# Side-chain changes in a nanobody modelled against YigI

A tyrosine on a strand of the medium/long-chain acyl-CoA thioesterase YigI marks the site studied here, which also takes in neighbouring strands, loops and helical turns. The binder is a 118-residue nanobody (VHH). All structures are computer models, and every effect on binding is predicted from them rather than measured.

Target sequence: METRIRQSFAKQSMMQTFGADLTRVTEGEVQITAPVLPGSRQQHGVAHAALTFALGDTAAGYAALTRMPNDHEVMTAEIKINLLAPGAGDYLRATGRVIKPGRRLIVVTAEVHAVTDEEEKLIAILQGTMVPVAL

Starting binder: EVQLVESGGGLVQPGGSLRLSCAASDYSVSGNWNGWYRQAPGKGREFVAAITGNDYLHYADSVKGRFTISRDNSKNTVYLQMNSLRAEDTAVYYCAAIVSGENPRMYWGQGTQVTVSS

The two are predicted to dock like this:
Amino acid sequence: METRIRQSFAKQSMMQTFGADLTRVTEGEVQITAPVLPGSRQQHGVAHAALTFALGDTAAGYAALTRMPNDHEVMTAEIKINLLAPGAGDYLRATGRVIKPGRRLIVVTAEVHAVTDEEEKLIAILQGTMVPVAL
Amino acid sequence: EVQLVESGGGLVQPGGSLRLSCAASDYSVSGNWNGWYRQAPGKGREFVAAITGNDYLHYADSVKGRFTISRDNSKNTVYLQMNSLRAEDTAVYYCAAIVSGENPRMYWGQGTQVTVSS
Repeated sequence: METRIRQSFAKQSMMQTFGADLTRVTEGEVQITAPVLPGSRQQHGVAHAALTFALGDTAAGYAALTRMPNDHEVMTAEIKINLLAPGAGDYLRATGRVIKPGRRLIVVTAEVHAVTDEEEKLIAILQGTMVPVAL
Repeated sequence: EVQLVESGGGLVQPGGSLRLSCAASDYSVSGNWNGWYRQAPGKGREFVAAITGNDYLHYADSVKGRFTISRDNSKNTVYLQMNSLRAEDTAVYYCAAIVSGENPRMYWGQGTQVTVSS
């Protein structure tokens, strides 16, 4: 389970671009972290919402993939993000969770926090639907 | 307890080189995110270089082509090779890590001073 997720993550060039890492992989729950690098900032110096979304969507998708057969991949059918606060921090942490592990559709959530030193702030929540795709 | 200890800072002339080391304990540098930041007097902490758990490298534009991040898994140590140093590279350099686990978090070293001056 974890090896499969890490191998898939290593192929995502966007995660390489963001400097992201898989920091926790468990059944139904995945965490991804990324520093707020100069290239992923918006015009006022905080994380661009695209970074926040990419981390949340990817963490939620991999959380769903932990509940899928080994001969399937995951695709996002739809996912909504609510941006709650500026992504001000040294790094972002996205936690994706499975809410409902349906056979055809998997309902997921994610939370994204911005972290500075010992301070964490919830900057976004996501909810969506992931679809297993046969290989 | 995760600890990061920097060494290798010092005074160097423009155009010179230094190699910073970050000795890690209580986690493996292999498979985890490691990075270098720096802070000049009167400025905020800025990103310098990173190596991801999958060995992907990132550099700030101001150091590309001059600095190289690497790690030696057998010594559990992260390095920053700094070449063609300039006065604007003068700062305290900090090693940082994001360690995988149940509650991943960023850890910081104490910093090592690099001064580039004639």

Numbering is sequential along each chain and follows no antibody scheme. Initially, the binder's CDR3 lies across target strand residues T23, Q31, T33 and the tyrosine, Y91, while CDR2 meets target Q16, G19 and D21. Binder W33, in CDR1, rests on target D21 and P35. In the framework, F47 covers target L37 and P38, W108 touches target D90, and R45 forms salt bridges with target D90 and D117.

Each step makes one change to the baseline, the best design up to that point.

## 1. G53H

Binder G53, in CDR2, hydrogen-bonds through its backbone to target D21. If G53H is applied, predicted binding goes down, and the baseline stands. The histidine contacts target F9 and D21 and still hydrogen-bonds to D21. The added contact does not explain the decline, though a side chain may strain a loop shape that suits glycine.

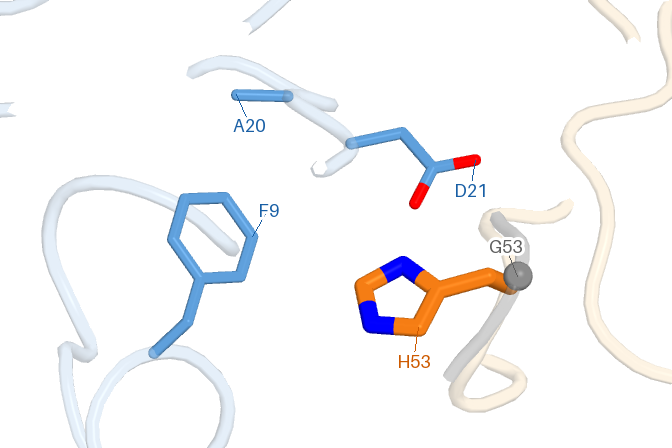
G53H is shown with target F9, A20 and D21, with the old side chain gray, the new one orange and target residues blue. In every panel, a dashed line is a polar contact in that particular model; the text counts only contacts that most of the models share.

## 2. Y56R

Binder Y56, in CDR2, rests against Q16 on a target helix. Binding is evaluated for Y56R, which hurts it in the model, so tyrosine stays. Arginine keeps the contact with Q16 and adds a hydrogen bond. A flat ring probably covers the glutamine better than a flexible, charged chain does.

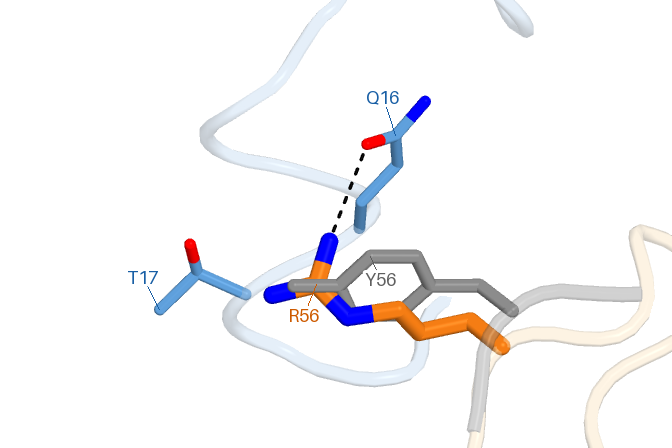
Y56R is shown with target Q16 and T17.

## 3. T52D

Binder T52, in CDR2, sits against G19 in a target loop. The affinity prediction for T52D is a large decline from the baseline, and the change is dropped. The complex cannot be modelled reliably, so the new contacts are unknown. A negative charge close to target D21 and the nearby backbone carbonyls is a plausible cause.

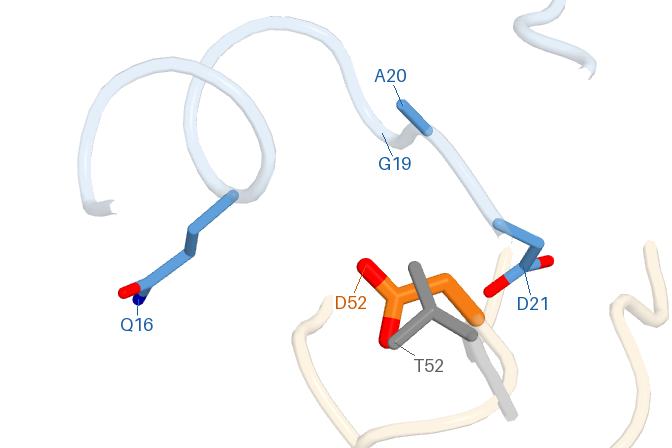
T52D is shown with target Q16, G19, A20 and D21.

## 4. S100L

Binder S100, in CDR3, lies against target T23. With S100L, the binder is predicted to hold the target far less tightly, and serine is retained. No dependable binding arrangement emerges. Leucine may be too bulky for a spot where the loop runs close to the target strand.

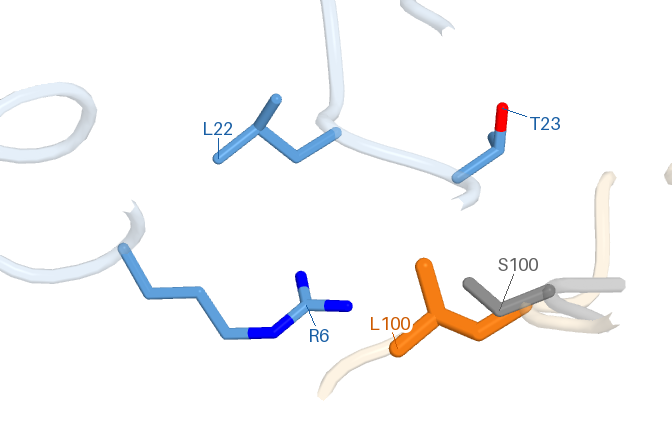
S100L is shown with target R6, L22 and T23.

## 5. T52A

This step replaces binder T52, the neighbour of target G19, with alanine. T52A, compared with the baseline, is predicted to reduce affinity and is not kept. Alanine loses the G19 contact and only grazes target D21. It is probably too short to fill the space, and it offers no polar group.

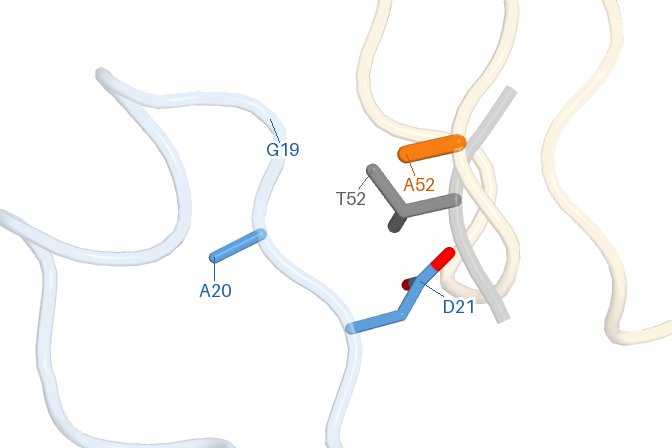
T52A is shown with target G19, A20 and D21.

## 6. Y56F

Y56F removes the hydroxyl from the binder ring that lies on target Q16. If it is applied, predicted binding stays about flat, and the baseline keeps tyrosine. Phenylalanine makes the same contact, which suggests that the ring does the work and the hydroxyl adds little.

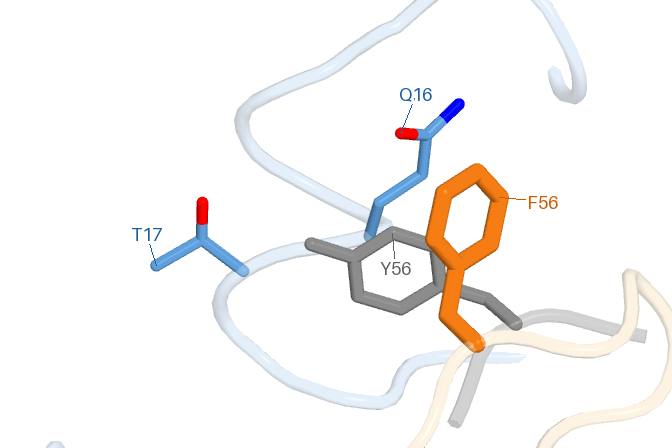
Y56F is shown with target Q16 and T17.

## 7. N54W

Binder N54, in CDR2, makes only glancing contact with target F9, A10 and D21. Evaluation of N54W indicates weaker predicted binding, so asparagine remains. Tryptophan settles against target R6, F9 and A10, and these fuller contacts do not account for the loss. As with G53H, extra bulk near F9 brings no benefit, perhaps because it disturbs the seating of CDR2.

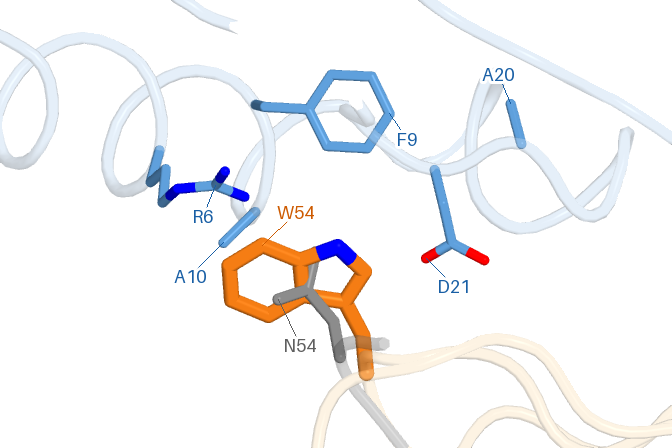
N54W is shown with target R6, F9, A10, A20 and D21.

## 8. E102Y

Binder E102, in CDR3, hydrogen-bonds to target R24 through its backbone. The affinity prediction for E102Y is an improvement, and this design becomes the baseline. Tyrosine has no persistent target contact. Binder G101 also loses its backbone hydrogen bond with target T23, and binder P104 loses its packing on target T23 and Q31. The contacts do not explain the gain, but removing a negative charge may help.

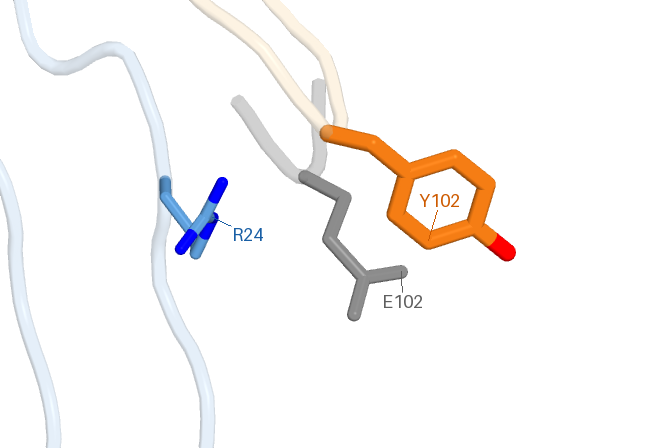
E102Y is shown with target R24.

## 9. I98L

Binder I98, in CDR3, rests on target Y91. With I98L, the modelled binder holds the target much less tightly, and the change is discarded. Leucine still contacts Y91, and binder G101 regains its backbone bond with target T23. Binder H58 trades a hydrogen bond to the backbone of target T17 for packing on T17 and G19. Since the side chains are isomers, the likely issue is shape: branching next to the backbone may set CDR3 better against the target.

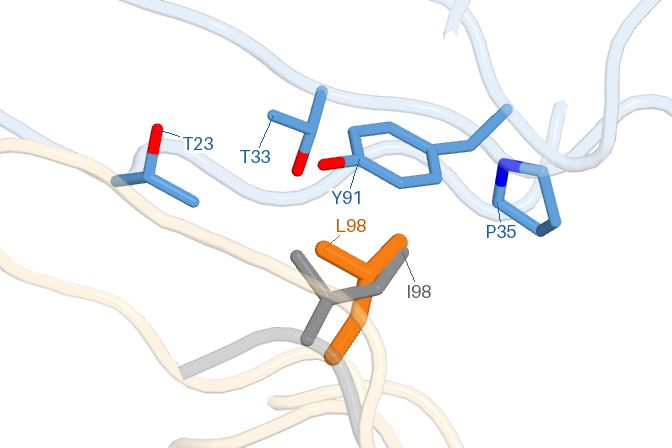
I98L is shown with target T23, T33, P35 and Y91.

## 10. T52L

Leucine is now tried in place of binder T52, which contacts target G19. Relative to the baseline, T52L is predicted to reduce affinity sharply, so threonine stays. The modelling gives no trustworthy placement of the binder. A larger, wholly nonpolar side chain probably fits poorly against this polar stretch of target backbone.

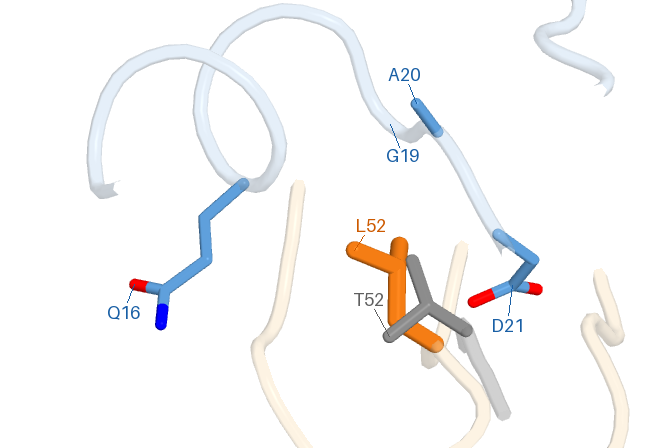
T52L is shown with target Q16, G19, A20 and D21.

## 11. Y102R

Binder Y102, in CDR3, has no lasting contact with the target. If Y102R is applied, predicted binding goes up, and arginine enters the baseline. It makes no consistent contact either, so no direct interaction explains the result. The progression from glutamate through tyrosine to arginine fits a longer-range preference for positive charge, although the nearby target R24 is itself positive and the explanation is tentative.

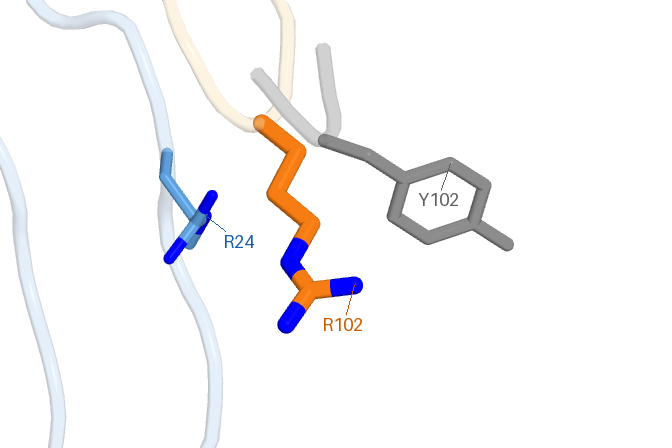
Y102R is shown with target R24.

## 12. S100T

In the current baseline, binder S100 only brushes target T23. Binding is evaluated for S100T, which lowers it in the model, and serine is kept. Threonine touches T23 just as lightly, while binder R105 gains a contact with target E118. Together with S100L, this suggests that even an extra methyl group is hard to accommodate, although the contacts reveal no clash.

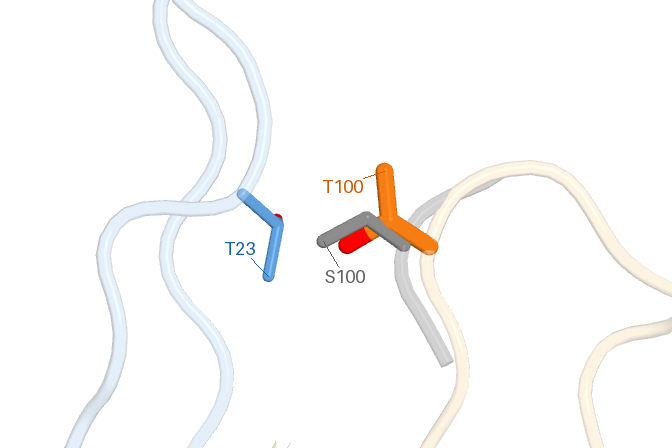
S100T is shown with target T23.

## 13. S28T

Binder S28, in CDR1, makes no regular contact with the target. The affinity prediction for S28T shows no real departure from the baseline, which is left as it is. Threonine likewise stays clear of the target, as fits a position outside the interface. Binder R105 again picks up target E118, with no evident benefit.

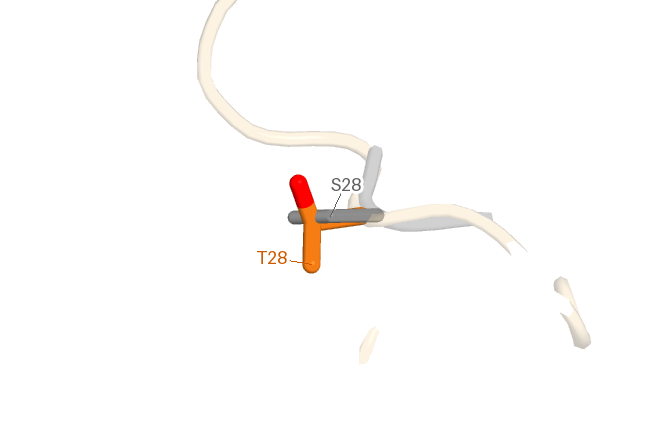
S28T is shown, with no target residue close enough to be drawn.

## 14. M106H

Binder M106, in CDR3, lies across target D90 and Y91. With M106H, the binder is expected to bind far less tightly, so methionine remains. The model yields no credible arrangement from which to read contacts. A rigid, polar ring is probably a poor substitute for a flexible, nonpolar chain that can mould itself to Y91.

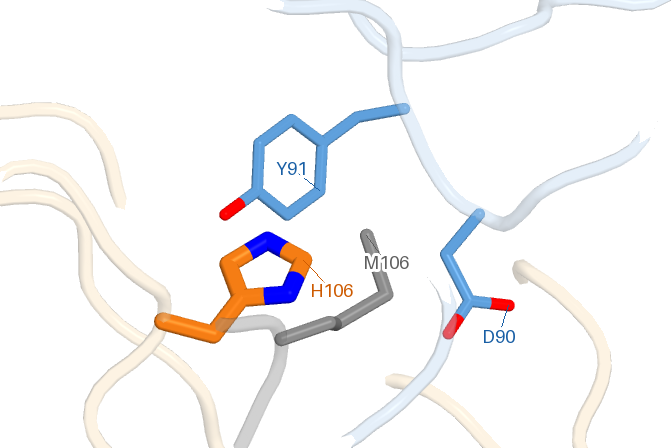
M106H is shown with target D90 and Y91.

## 15. M106F

Phenylalanine next replaces binder M106 over target D90 and Y91. Compared with the baseline, M106F is predicted to reduce affinity greatly, and it is set aside. The ring retains both contacts. Binder W33 and G101 gain backbone hydrogen bonds to target D21 and T23, respectively, and binder P104 meets target Q31. These gains leave the decline unexplained, but the results for both rings suggest that methionine's slim, flexible shape matters.

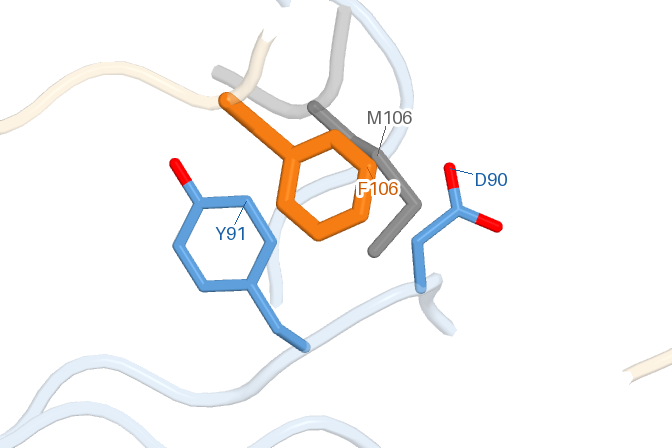
M106F is shown with target D90 and Y91.

## 16. Y56H

Y56H puts a smaller, polar ring in place of the binder tyrosine on target Q16. If it is applied, predicted binding stays roughly level, and the baseline is unchanged. Histidine still lies against Q16. With phenylalanine also tolerated and arginine disfavored, the useful feature appears to be a flat ring.

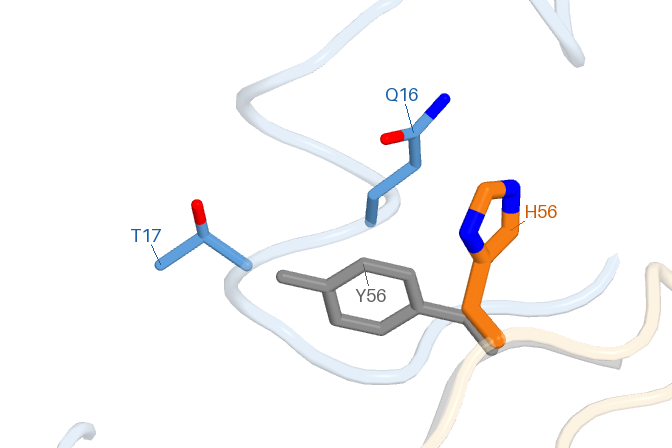
Y56H is shown with target Q16 and T17.

## 17. P104A

Binder P104, in CDR3, now only skims target Y91, R93, V115 and E120. Binding is evaluated for P104A, which helps it in the model, and the change is carried forward. Alanine packs against target T23, and its backbone hydrogen-bonds to target Q31, Y91 and R93.

Neighbouring binder residues adjust as well. R102 gains a backbone bond to target R24, N103 rests on target R93, and M106 gains a backbone bond to target Y91 as R105 loses one. Replacing proline frees a backbone NH and relaxes a constraint on the loop, which probably lets CDR3 settle onto the strands.

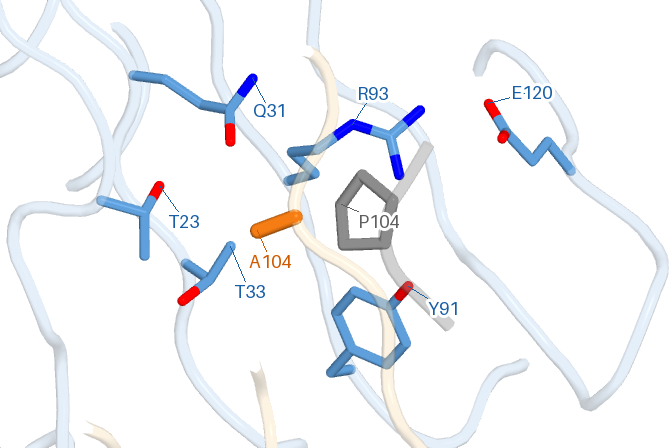
P104A is shown with target T23, Q31, T33, Y91, R93 and E120.

## 18. T52N

Asparagine is tried in place of binder T52, which still contacts target G19. The affinity prediction for T52N is about level with the baseline, so threonine is retained. Asparagine hydrogen-bonds to the backbone of target A20 and rests on target D21, while binder W108 loses its contact with target D90. Its similarity in size to the disfavored aspartate and leucine suggests that neutral, polar character is what this position needs.

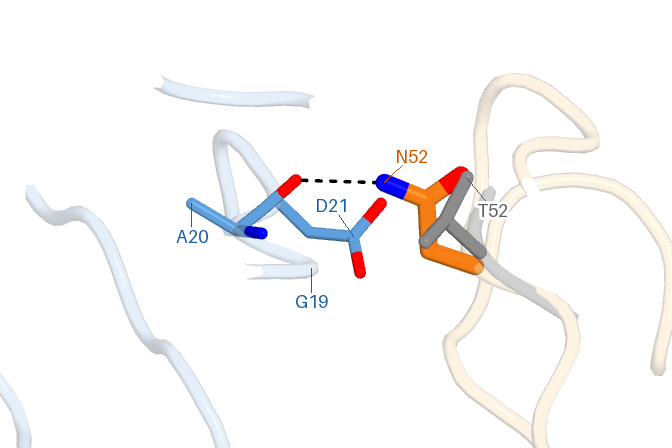
T52N is shown with target G19, A20 and D21.

## The resulting design

The best design is the one from step 17, which differs from the start by E102R (reached through tyrosine) and P104A. It is predicted to bind far better than the starting nanobody, and its interface is modelled with confidence.

Final binder: EVQLVESGGGLVQPGGSLRLSCAASDYSVSGNWNGWYRQAPGKGREFVAAITGNDYLHYADSVKGRFTISRDNSKNTVYLQMNSLRAEDTAVYYCAAIVSGRNARMYWGQGTQVTVSS

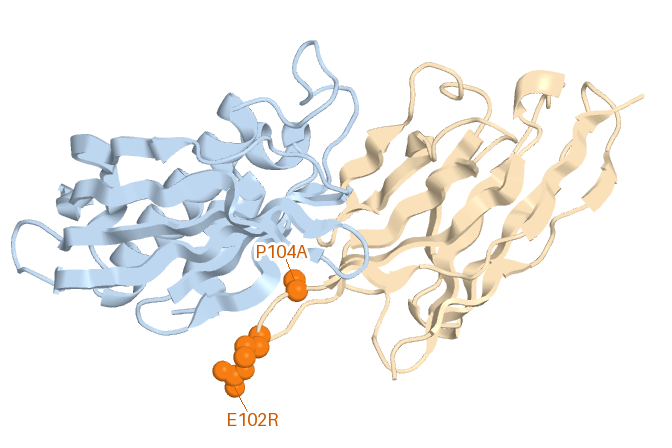
The whole final complex is shown with the target pale blue, the binder pale orange and the side chains that differ from the start as orange spheres.

## What the target asks of a binder

The predictions favor a CDR3 that lies close against the strands around target Y91. Binder I98 and M106 supply the nonpolar packing there, and both appear sensitive to shape. Serine is preferred at binder position 100, beside target T23. Alanine is preferred to proline at 104, where the backbone bonds to target Q31, Y91 and R93. At 102, arginine fares best and glutamate worst, although the final hydrogen bonds to target R24 and Q31 come from the backbone.

In CDR2, the predictions favor a compact, neutral, polar residue at 52, glycine at 53, asparagine over tryptophan at 54, and a ring at 56 to cover target Q16. Binder W33, F47, H58 and W108 complete the interface, meeting target P35, the L37 and P38 loop, the Q16 and T17 backbone, and D90, respectively. Their preferences remain untested.

The changes to avoid, according to the models, are aspartate, leucine or alanine at binder position 52, added bulk at 53, 54 or 100, arginine at 56, leucine at 98 and rings at 106. Extra contacts alone are a poor guide, since several changes add them and still lower predicted affinity.